# Mutating a minibinder against the very short patch repair protein

The target is the very short patch repair protein: MSRIQSKNTTPEKTVRSLLHQMGYRFRLHRKKLSGKPDIILPKYKSVVFVHGCFWHRHKNCKDATTPKSNTAFWKKKFKLNVERDKKNQKELHRQGWKLIIIWQCEIIDLQRLALKLKRKLII

The starting minibinder is: NSYEERAIRFLEEAFEDIKEEFRKGKLSDAGARQLIRHFAQPARKMGLDASELVRELERAWEEVKAQ

Computed backbone of the complex, before any changes:
Amino acid sequence: MSRIQSKNTTPEKTVRSLLHQMGYRFRLHRKKLSGKPDIILPKYKSVVFVHGCFWHRHKNCKDATTPKSNTAFWKKKFKLNVERDKKNQKELHRQGWKLIIIWQCEIIDLQRLALKLKRKLII
Amino acid sequence: NSYEERAIRFLEEAFEDIKEEFRKGKLSDAGARQLIRHFAQPARKMGLDASELVRELERAWEEVKAQ
């Protein structure tokens, strides 16, 4: 599975390109941050996670469905994944990082996404 | 990239759980194959090669059954 590669531009690459166009300076990886944020903006003490809506359970999202077969299996896996997210987010918060979550579905409207990023990236 | 790595980790952990449920007799071979195929659409929406993912998981499942 580690060899499976993207066929298309990923949402993470889209967010990265948008930040660059907006003039933000960022890094793609910084040692041992909990949950391995996708993008780090040290000037703003902020990290960005780009979350797949299905896996990370984006509330009120058409892409965050629960399969109707084997529902108990899926609910258990989703619960564990969300709990992992919360643990990582609490640790990053404790270390002074502000967290910005960008959902996979949010990349469709780049103007709205830019406004969200501008609003959240303040000193 | 961490976006893809998080999804791959979820899928790997889910596959381990599929194996355990099968060994306990709580999941049939047909049920396991159905679960594996259900990963395709979410993987496709995040930009992964869903066909290659399902094929890889189906090969791994055949190895599990051969044990």
């Amino acid at each position: 599975m580690s060899r499976i590669q993207s066929k298309n531009t990923t949402p993470e690459k889209t967010v990265r390109s948008l930040l660059h166009q907006m003039g933000y300076r960022f890094r793609l990886h910084r040692k041992k941050l909990s949950g391995k944020p996708d993008i780090i903006l040290p000037k703003y003490k902020s990290v960005v996670f780009v979350h797949g809506c299905f896996w990370h359970r984006h509330k009120n999202c058409k892409d965050a469905t629960t399969p109707k077969s084997n529902t108990a299996f899926w609910k258990k896996k989703f619960k564990l994944n969300v709990e992992r997210d919360k643990k990582n987010q609490k640790e990053l918060h404790r270390q002074g990082w502000k967290l910005i979550i960008i959902w996979q579905c949010e990349i469709i409207d780049l103007q709205r996404l830019a406004l969200k990023l501008k609003r959240k990236l303040i000193i | 990239n961490s976006y893809e790595e998080r999804a791959i980790r979820f899928l790997e952990e889910a596959f381990e759980d599929i194996k355990e449920e099968f060994r306990k007799g709580k999941l049939s071979d047909a049920g396991a194959r159905q679960l594996i195929r259900h990963f395709a659409q979410p993987a496709r929406k995040m930009g992964l090669d869903a066909s290659e993912l399902v094929r890889e998981l189906e090969r791994a499942w055949e190895e599990v059954k051969a044990q």

All structures and outcomes here are computed rather than measured, with the effect of each mutant inferred from how a predictive model scores the complex.

1. The mutations I18Y, K45A and D49T together are far inferior to the starting design by the score. Binder Tyr18 keeps the isoleucine's contact with target Phe73 and adds a hydrogen bond to target Asn70. Ala45 and Thr49, however, give up salt bridges to the target's Asp63 and Lys7. The lost charge pairs may outweigh the gain, though the effects cannot be separated. The starting design remains the running best.

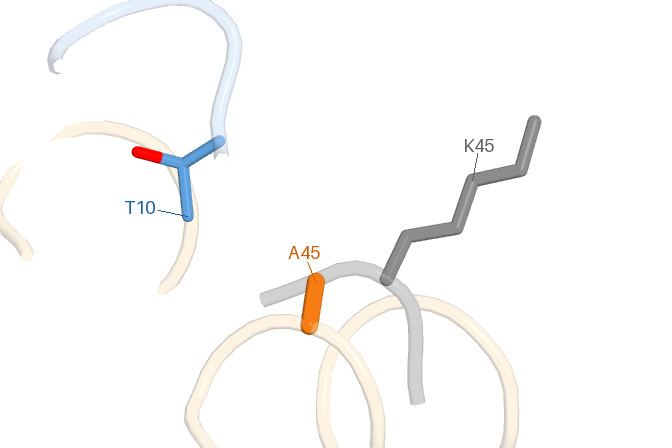
K45A is shown near target Thr10, with the old binder laid onto the new pose, the old side chain gray, the new one orange and the target blue. Throughout, dashed lines are the polar contacts of just the one model drawn; the description keeps to bonds found in a majority of the models.

2. Combining E4A with F10V is expected to hurt greatly. Phe10, in the binder's first helix, nestles among target Trp55, Trp74, Lys77, Phe78 and Asn81, whereas valine reaches only Trp55. Binder position 4 merely grazes the target in either form, so the likelier cause is the removal of a ring from this largely aromatic pocket.

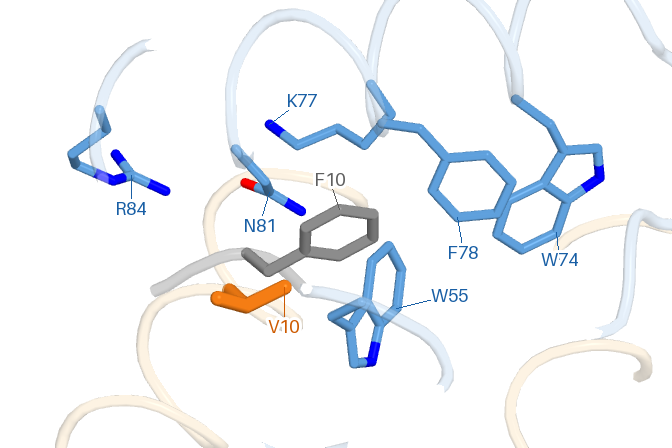
F10V is shown with target Trp55, Trp74, Lys77, Phe78 and Asn81.

3. The mutant carrying F10W and F39V is far inferior by the score. It cannot be placed reliably on the target, so its contacts are unknown. Tryptophan may be too bulky for the pocket that holds binder Phe10, and valine may be too short to replace binder Phe39, which rests on target Trp74 from the second helix.

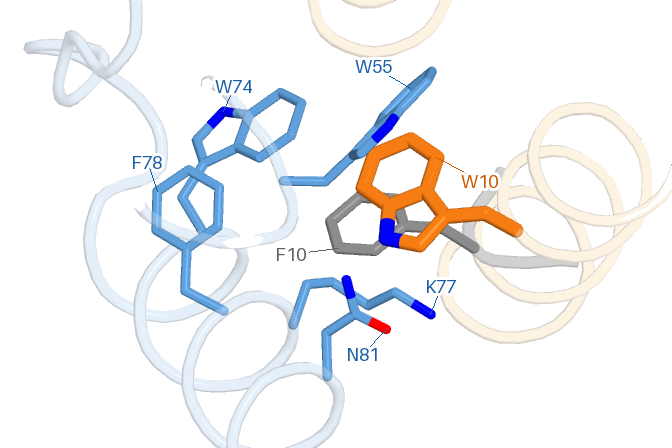
F10W appears among target Trp55, Trp74, Lys77, Phe78 and Asn81.

4. With S2Y and Q34H, the score is essentially unchanged. Binder Tyr2 still lies against target Lys36 but lacks the serine's hydrogen bond to its backbone, while binder His34 preserves the glutamine's hydrogen bond to target Ser69. Both positions appear to allow some variation, but the mutant is not adopted.

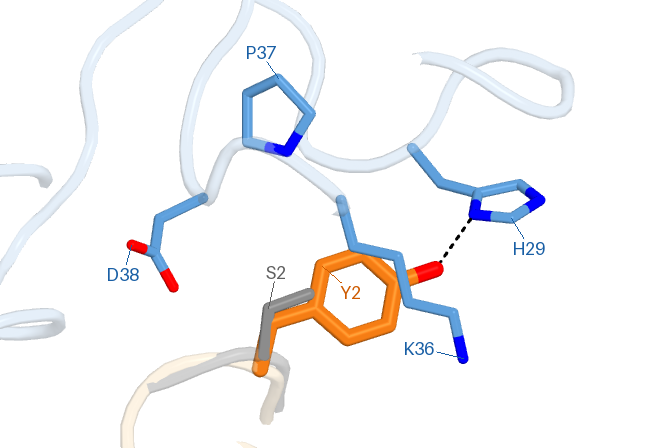
S2Y is shown beside target His29, Lys36, Pro37 and Asp38.

5. R6M, R9H and A14E are expected to hurt severely, and the modelled binding mode becomes uncertain. In the running best, binder Arg6 forms a salt bridge with target Asp38 and hydrogen bonds to the backbone of target Gly35, Lys36 and Val50. A methionine side chain can replace none of these, making R6M a strong suspect. The other mutations alter residues facing target Arg84 and Phe73 and may contribute.

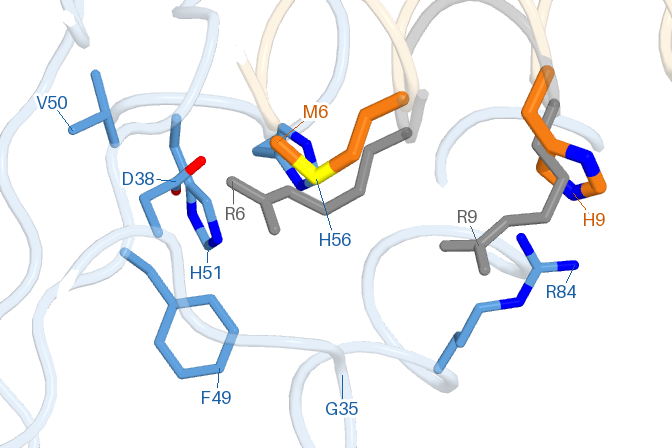
R6M and R9H are laid onto the earlier pose, near target Gly35, Asp38, Val50 and Arg84.

6. By the score, L11K, M46F and E56M make a far inferior mutant. No dependable structure of the complex emerges. Binder Leu11 and Met46 both lie against target Trp55, so a new charge or a rigid ring could disturb this hydrophobic cluster. Binder Glu56 only brushes target Ile4 and seems less likely to matter.

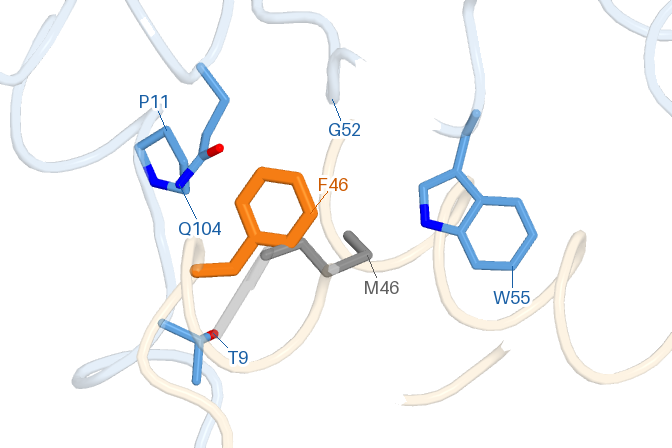
M46F is shown with target Pro11, Gly52, Trp55 and Gln104.

7. The pair H38D and L53E is superior by the score. In the binder's second helix, Asp38 retains the histidine's contact with target Trp74 and gains a hydrogen bond to target Ser69, whose hydroxyl suits a carboxylate. In the third helix, Glu53 gives up the leucine's contact with target Ile4, suggesting that this contact is dispensable. Either mutation could supply the benefit, and both enter the running best.

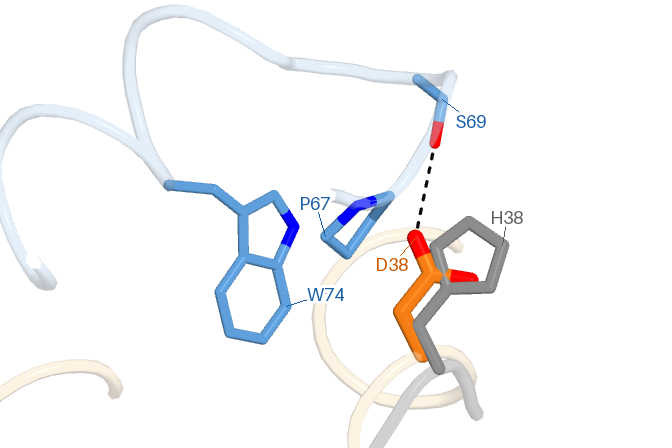
H38D appears beside target Pro67, Ser69 and Trp74.

8. Adding S2H and A14Q is expected to hurt greatly, and leaves the binder's placement in doubt. Binder Ser2 hydrogen-bonds to the backbone of target Lys36, and binder Ala14 sits against target Phe73. Since position 2 accepts a large tyrosine in mutant 4, crowding by glutamine at position 14 is the more plausible explanation.

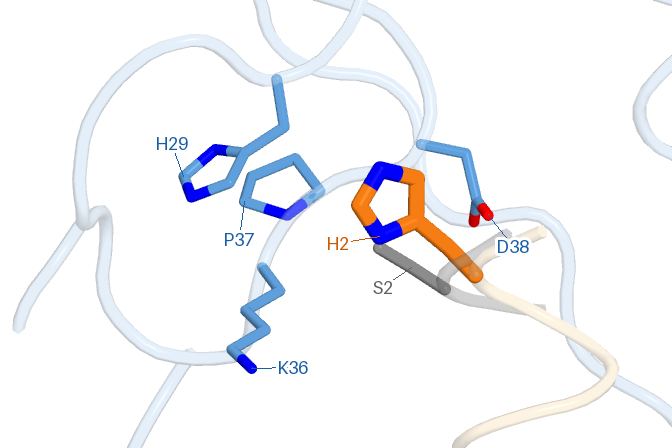
S2H is laid onto the earlier pose, beside target His29, Lys36, Pro37 and Asp38.

9. Together, S2N, E12R and K45R are expected to help. Binder Asn2 keeps the hydrogen bond to the backbone of target Lys36, and binder Arg45 keeps the salt bridge to target Asp63 and a backbone hydrogen bond to target Gln104. Binder position 12 has no persistent partner on the target before or after. These nearly identical contacts do not explain the gain. All three mutations are carried forward.

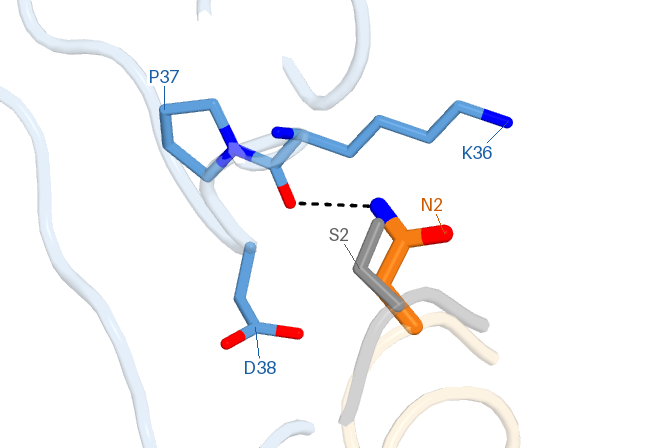
S2N is shown with target Lys36, Pro37 and Asp38.

10. The mutant with Y3L, F10L and R55P is far inferior to the running best by the score. The binder shifts, its Leu3 loses the tyrosine's contacts with target Val50 and Asp38, and its Leu10 touches only target Trp55, as valine does in mutant 2. The missing rings probably matter, although proline at binder position 55, away from the interface, could also disrupt the third helix.

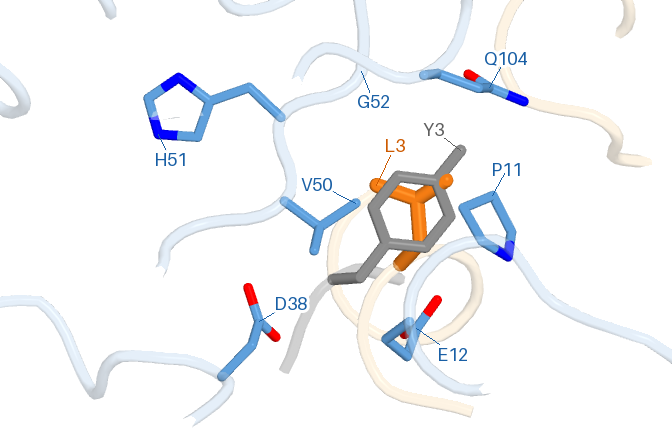
Y3L appears with target Pro11, Glu12, Asp38, Val50 and Gln104.

11. N2S, A7L and P42M are expected to hurt substantially. Binder Ser2 maintains the bond to the backbone of target Lys36. Where binder Ala7 fits against target Trp55, leucine meets target Ile4 instead, and binder Met42 trades the proline's contact with Trp55 for one with target Trp74. Binder Phe10 also loses touch with target Phe78. Looser packing around Trp55, perhaps because leucine is too large, could account for the result.

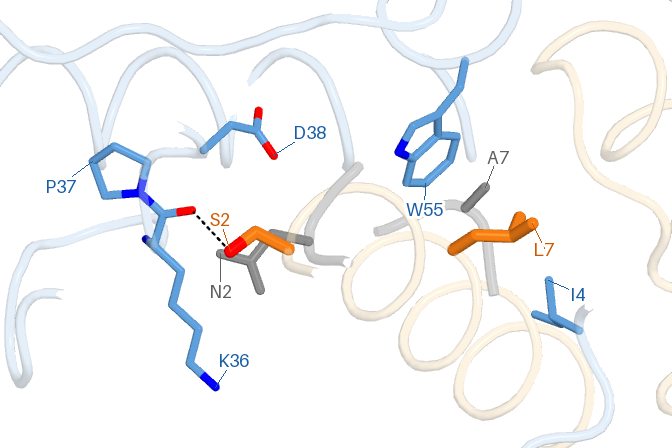
N2S and A7L are shown with target Ile4, Lys36, Asp38 and Trp55.

12. Introducing R6V, F10W and G31F gives a far inferior score, with no trustworthy placement of the binder. Valine cannot reproduce the polar network of binder Arg6, tryptophan again enlarges binder Phe10, and phenylalanine adds bulk where binder Gly31 skims target Asn70. Any of these could be responsible.

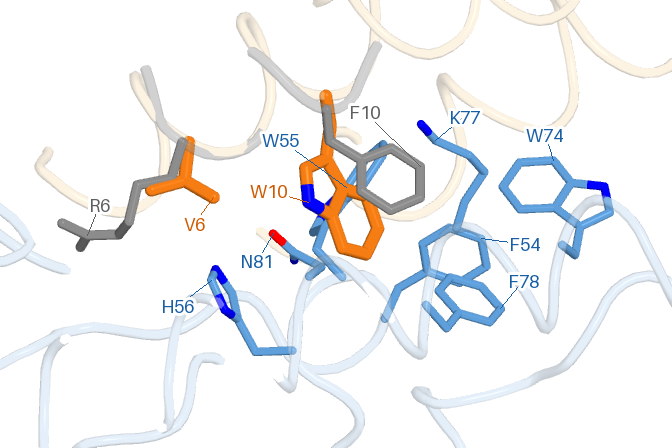
F10W and R6V are laid onto the earlier pose, among target Trp55, His56, Trp74 and Phe78.

13. R6S, D17E and F39N are expected to hurt greatly. The predicted complex is too uncertain to interpret, but serine has neither the reach nor the charge with which binder Arg6 engages target Asp38. Binder Glu17 at least conserves the charge that pairs with target Lys77, whereas F39N removes a ring beside target Trp74. As in mutants 5 and 12, the loss of arginine is implicated without being isolated.

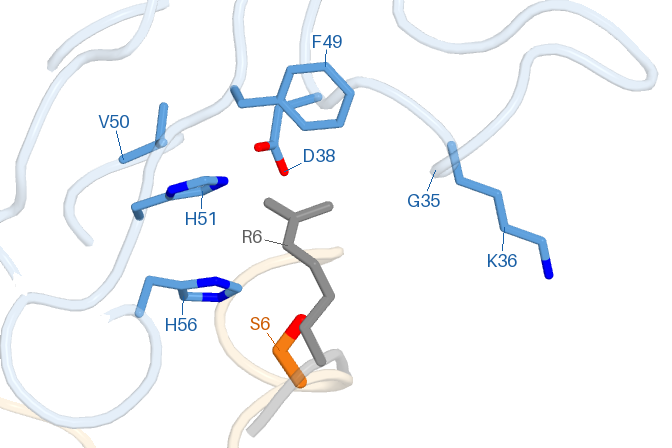
R6S is shown with target Gly35, Lys36, Asp38, Val50 and His56.

14. By the score, the combination of A30E, P42M and L48R is superior. Binder Met42 keeps the proline's contacts with target Phe54 and Trp55 and extends to Pro67 and Trp74, a nonpolar surface suited to its flexible side chain. Binder Glu30 and Arg48 make no lasting target contact. Binder Ala14 and Ile18 now meet Trp74 as binder Phe39 leaves it, and binder Asp38 loses its bond to target Ser69. Met42 is the most visible source of the gain, but its presence in mutant 11 shows that it does not guarantee one. All three mutations join the running best.

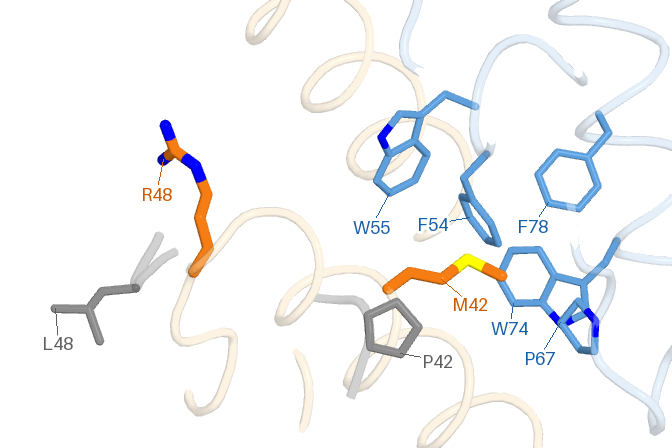
P42M and L48R are shown with target Phe54, Trp55, Pro67 and Trp74, the old binder laid onto the new pose.

15. L11K, E13G and M46I are expected to hurt severely, and yield no reliable binding mode. As in mutant 6, binder Leu11 and Met46 are both replaced beside target Trp55, with lysine bringing charge to a hydrophobic site. Glycine also removes the salt bridge from binder Glu13 to target Arg84 and may destabilize the first helix.

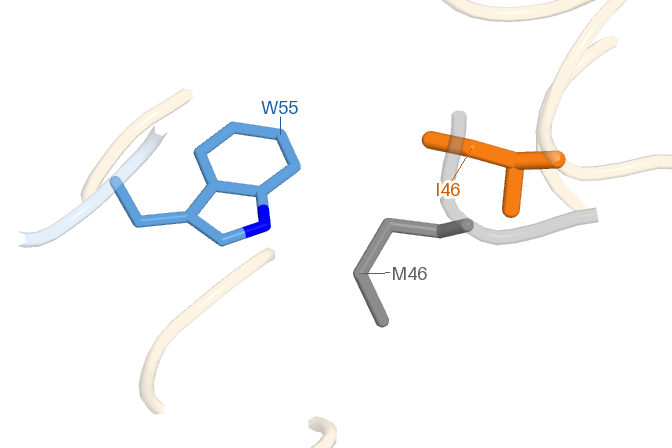
M46I is laid onto the earlier pose, next to target Trp55.

16. The mutant bearing A7P, F10W and A14Q is far inferior by the score. Its position on the target is unresolved. In the running best, binder Ala7 and Ala14 flank Phe10 along one helical face, touching target Trp55 and Trp74 respectively. Proline may distort that helix, while the two larger side chains may overfill a close fit.

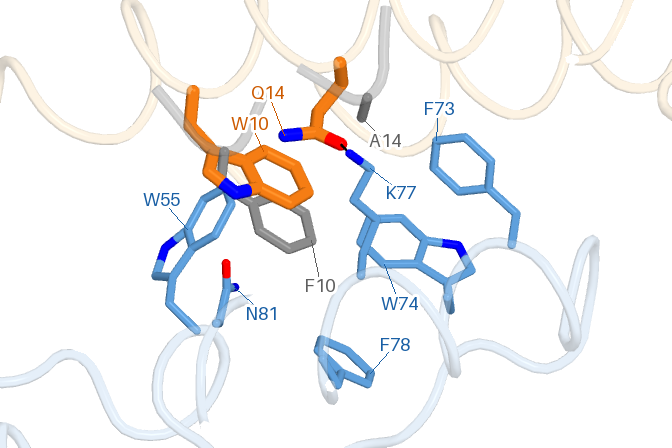
F10W and A14Q appear among target Trp55, Phe73, Trp74 and Phe78.

17. Making L11F, D38R and R45K is expected to hurt greatly. Binder Phe11 still touches target Trp55. Binder Arg38 stays against target Pro67 and Trp74 but loses the aspartate's hydrogen bond to Trp74, presumably because its side chain cannot accept one from the indole. Binder Lys45 loses the arginine's current contacts, packing against target Phe54 and a hydrogen bond to target Thr65. These losses may explain the decline.

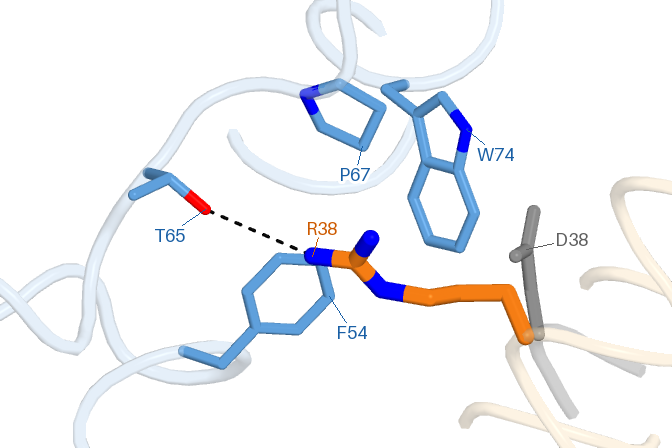
D38R is shown with target Phe54, Thr65, Pro67 and Trp74, the old binder laid onto the new pose.

18. With Y3W, E4T and M42I, the design is far inferior by the score. The binder shifts, and its Trp3 lies on target Trp55, away from the tyrosine's site among target Pro11, Glu12, Val50 and Gly52. Binder Thr4 takes over the contacts with Pro11 and Glu12, while binder Ile42 loses the methionine's reach to target Trp55 and Pro67. An oversized ring and a shorter, branched side chain may both contribute. The running best stands.

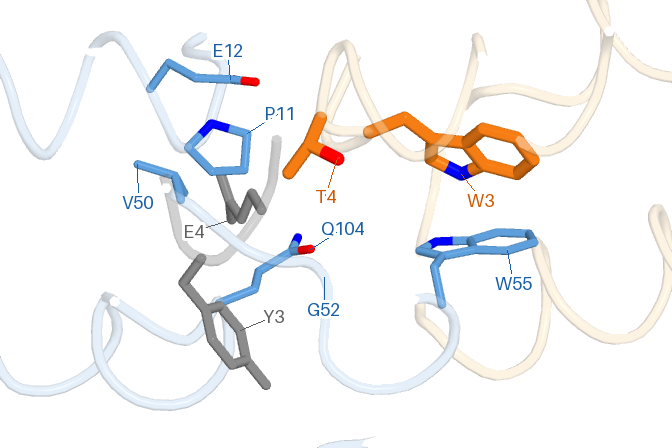
Y3W and E4T are shown with target Pro11, Glu12, Val50 and Trp55, the old binder laid onto the new pose.

The best design overall is mutant 14, which is far superior to the start by the score. It carries S2N, E12R, A30E, H38D, P42M, K45R, L48R and L53E, and its sequence is: NNYEERAIRFLREAFEDIKEEFRKGKLSDEGARQLIRDFAQMARRMGRDASEEVRELERAWEEVKAQ

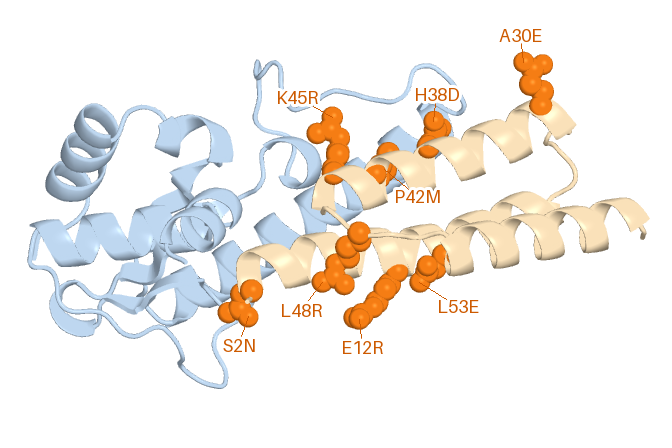
The final complex is shown with the target pale blue, the binder pale orange and the side chains that differ from the start as orange spheres.

The predictions favor a binder anchored by three residues of its first helix. Tyr3 fits against target Pro11, Glu12, Val50 and Gly52. Arg6 supplies a positive charge for target Asp38 and hydrogen bonds for the nearby backbone. Phe10 fills the pocket lined by target Trp55, Trp74 and Phe78. Around these anchors, the favored binder keeps small alanines at positions 7 and 14, hydrophobic Leu11 and Met46 against target Trp55, and acidic Glu13 and Asp17 opposite target Arg84 and Lys77.

On the binder's second helix, the predictions favor a hydrogen bond acceptor such as aspartate at position 38, a long, flexible methionine at 42 spanning the target's aromatic surface, and arginine at 45 reaching target Phe54 and Thr65. They disfavor replacing binder Arg6, shrinking or enlarging the aromatic residues at 3 and 10, adding bulk at 7 or 14, and placing a positive charge at 11 or 38. Because every mutant combines mutations, each of these preferences is an inference from grouped changes.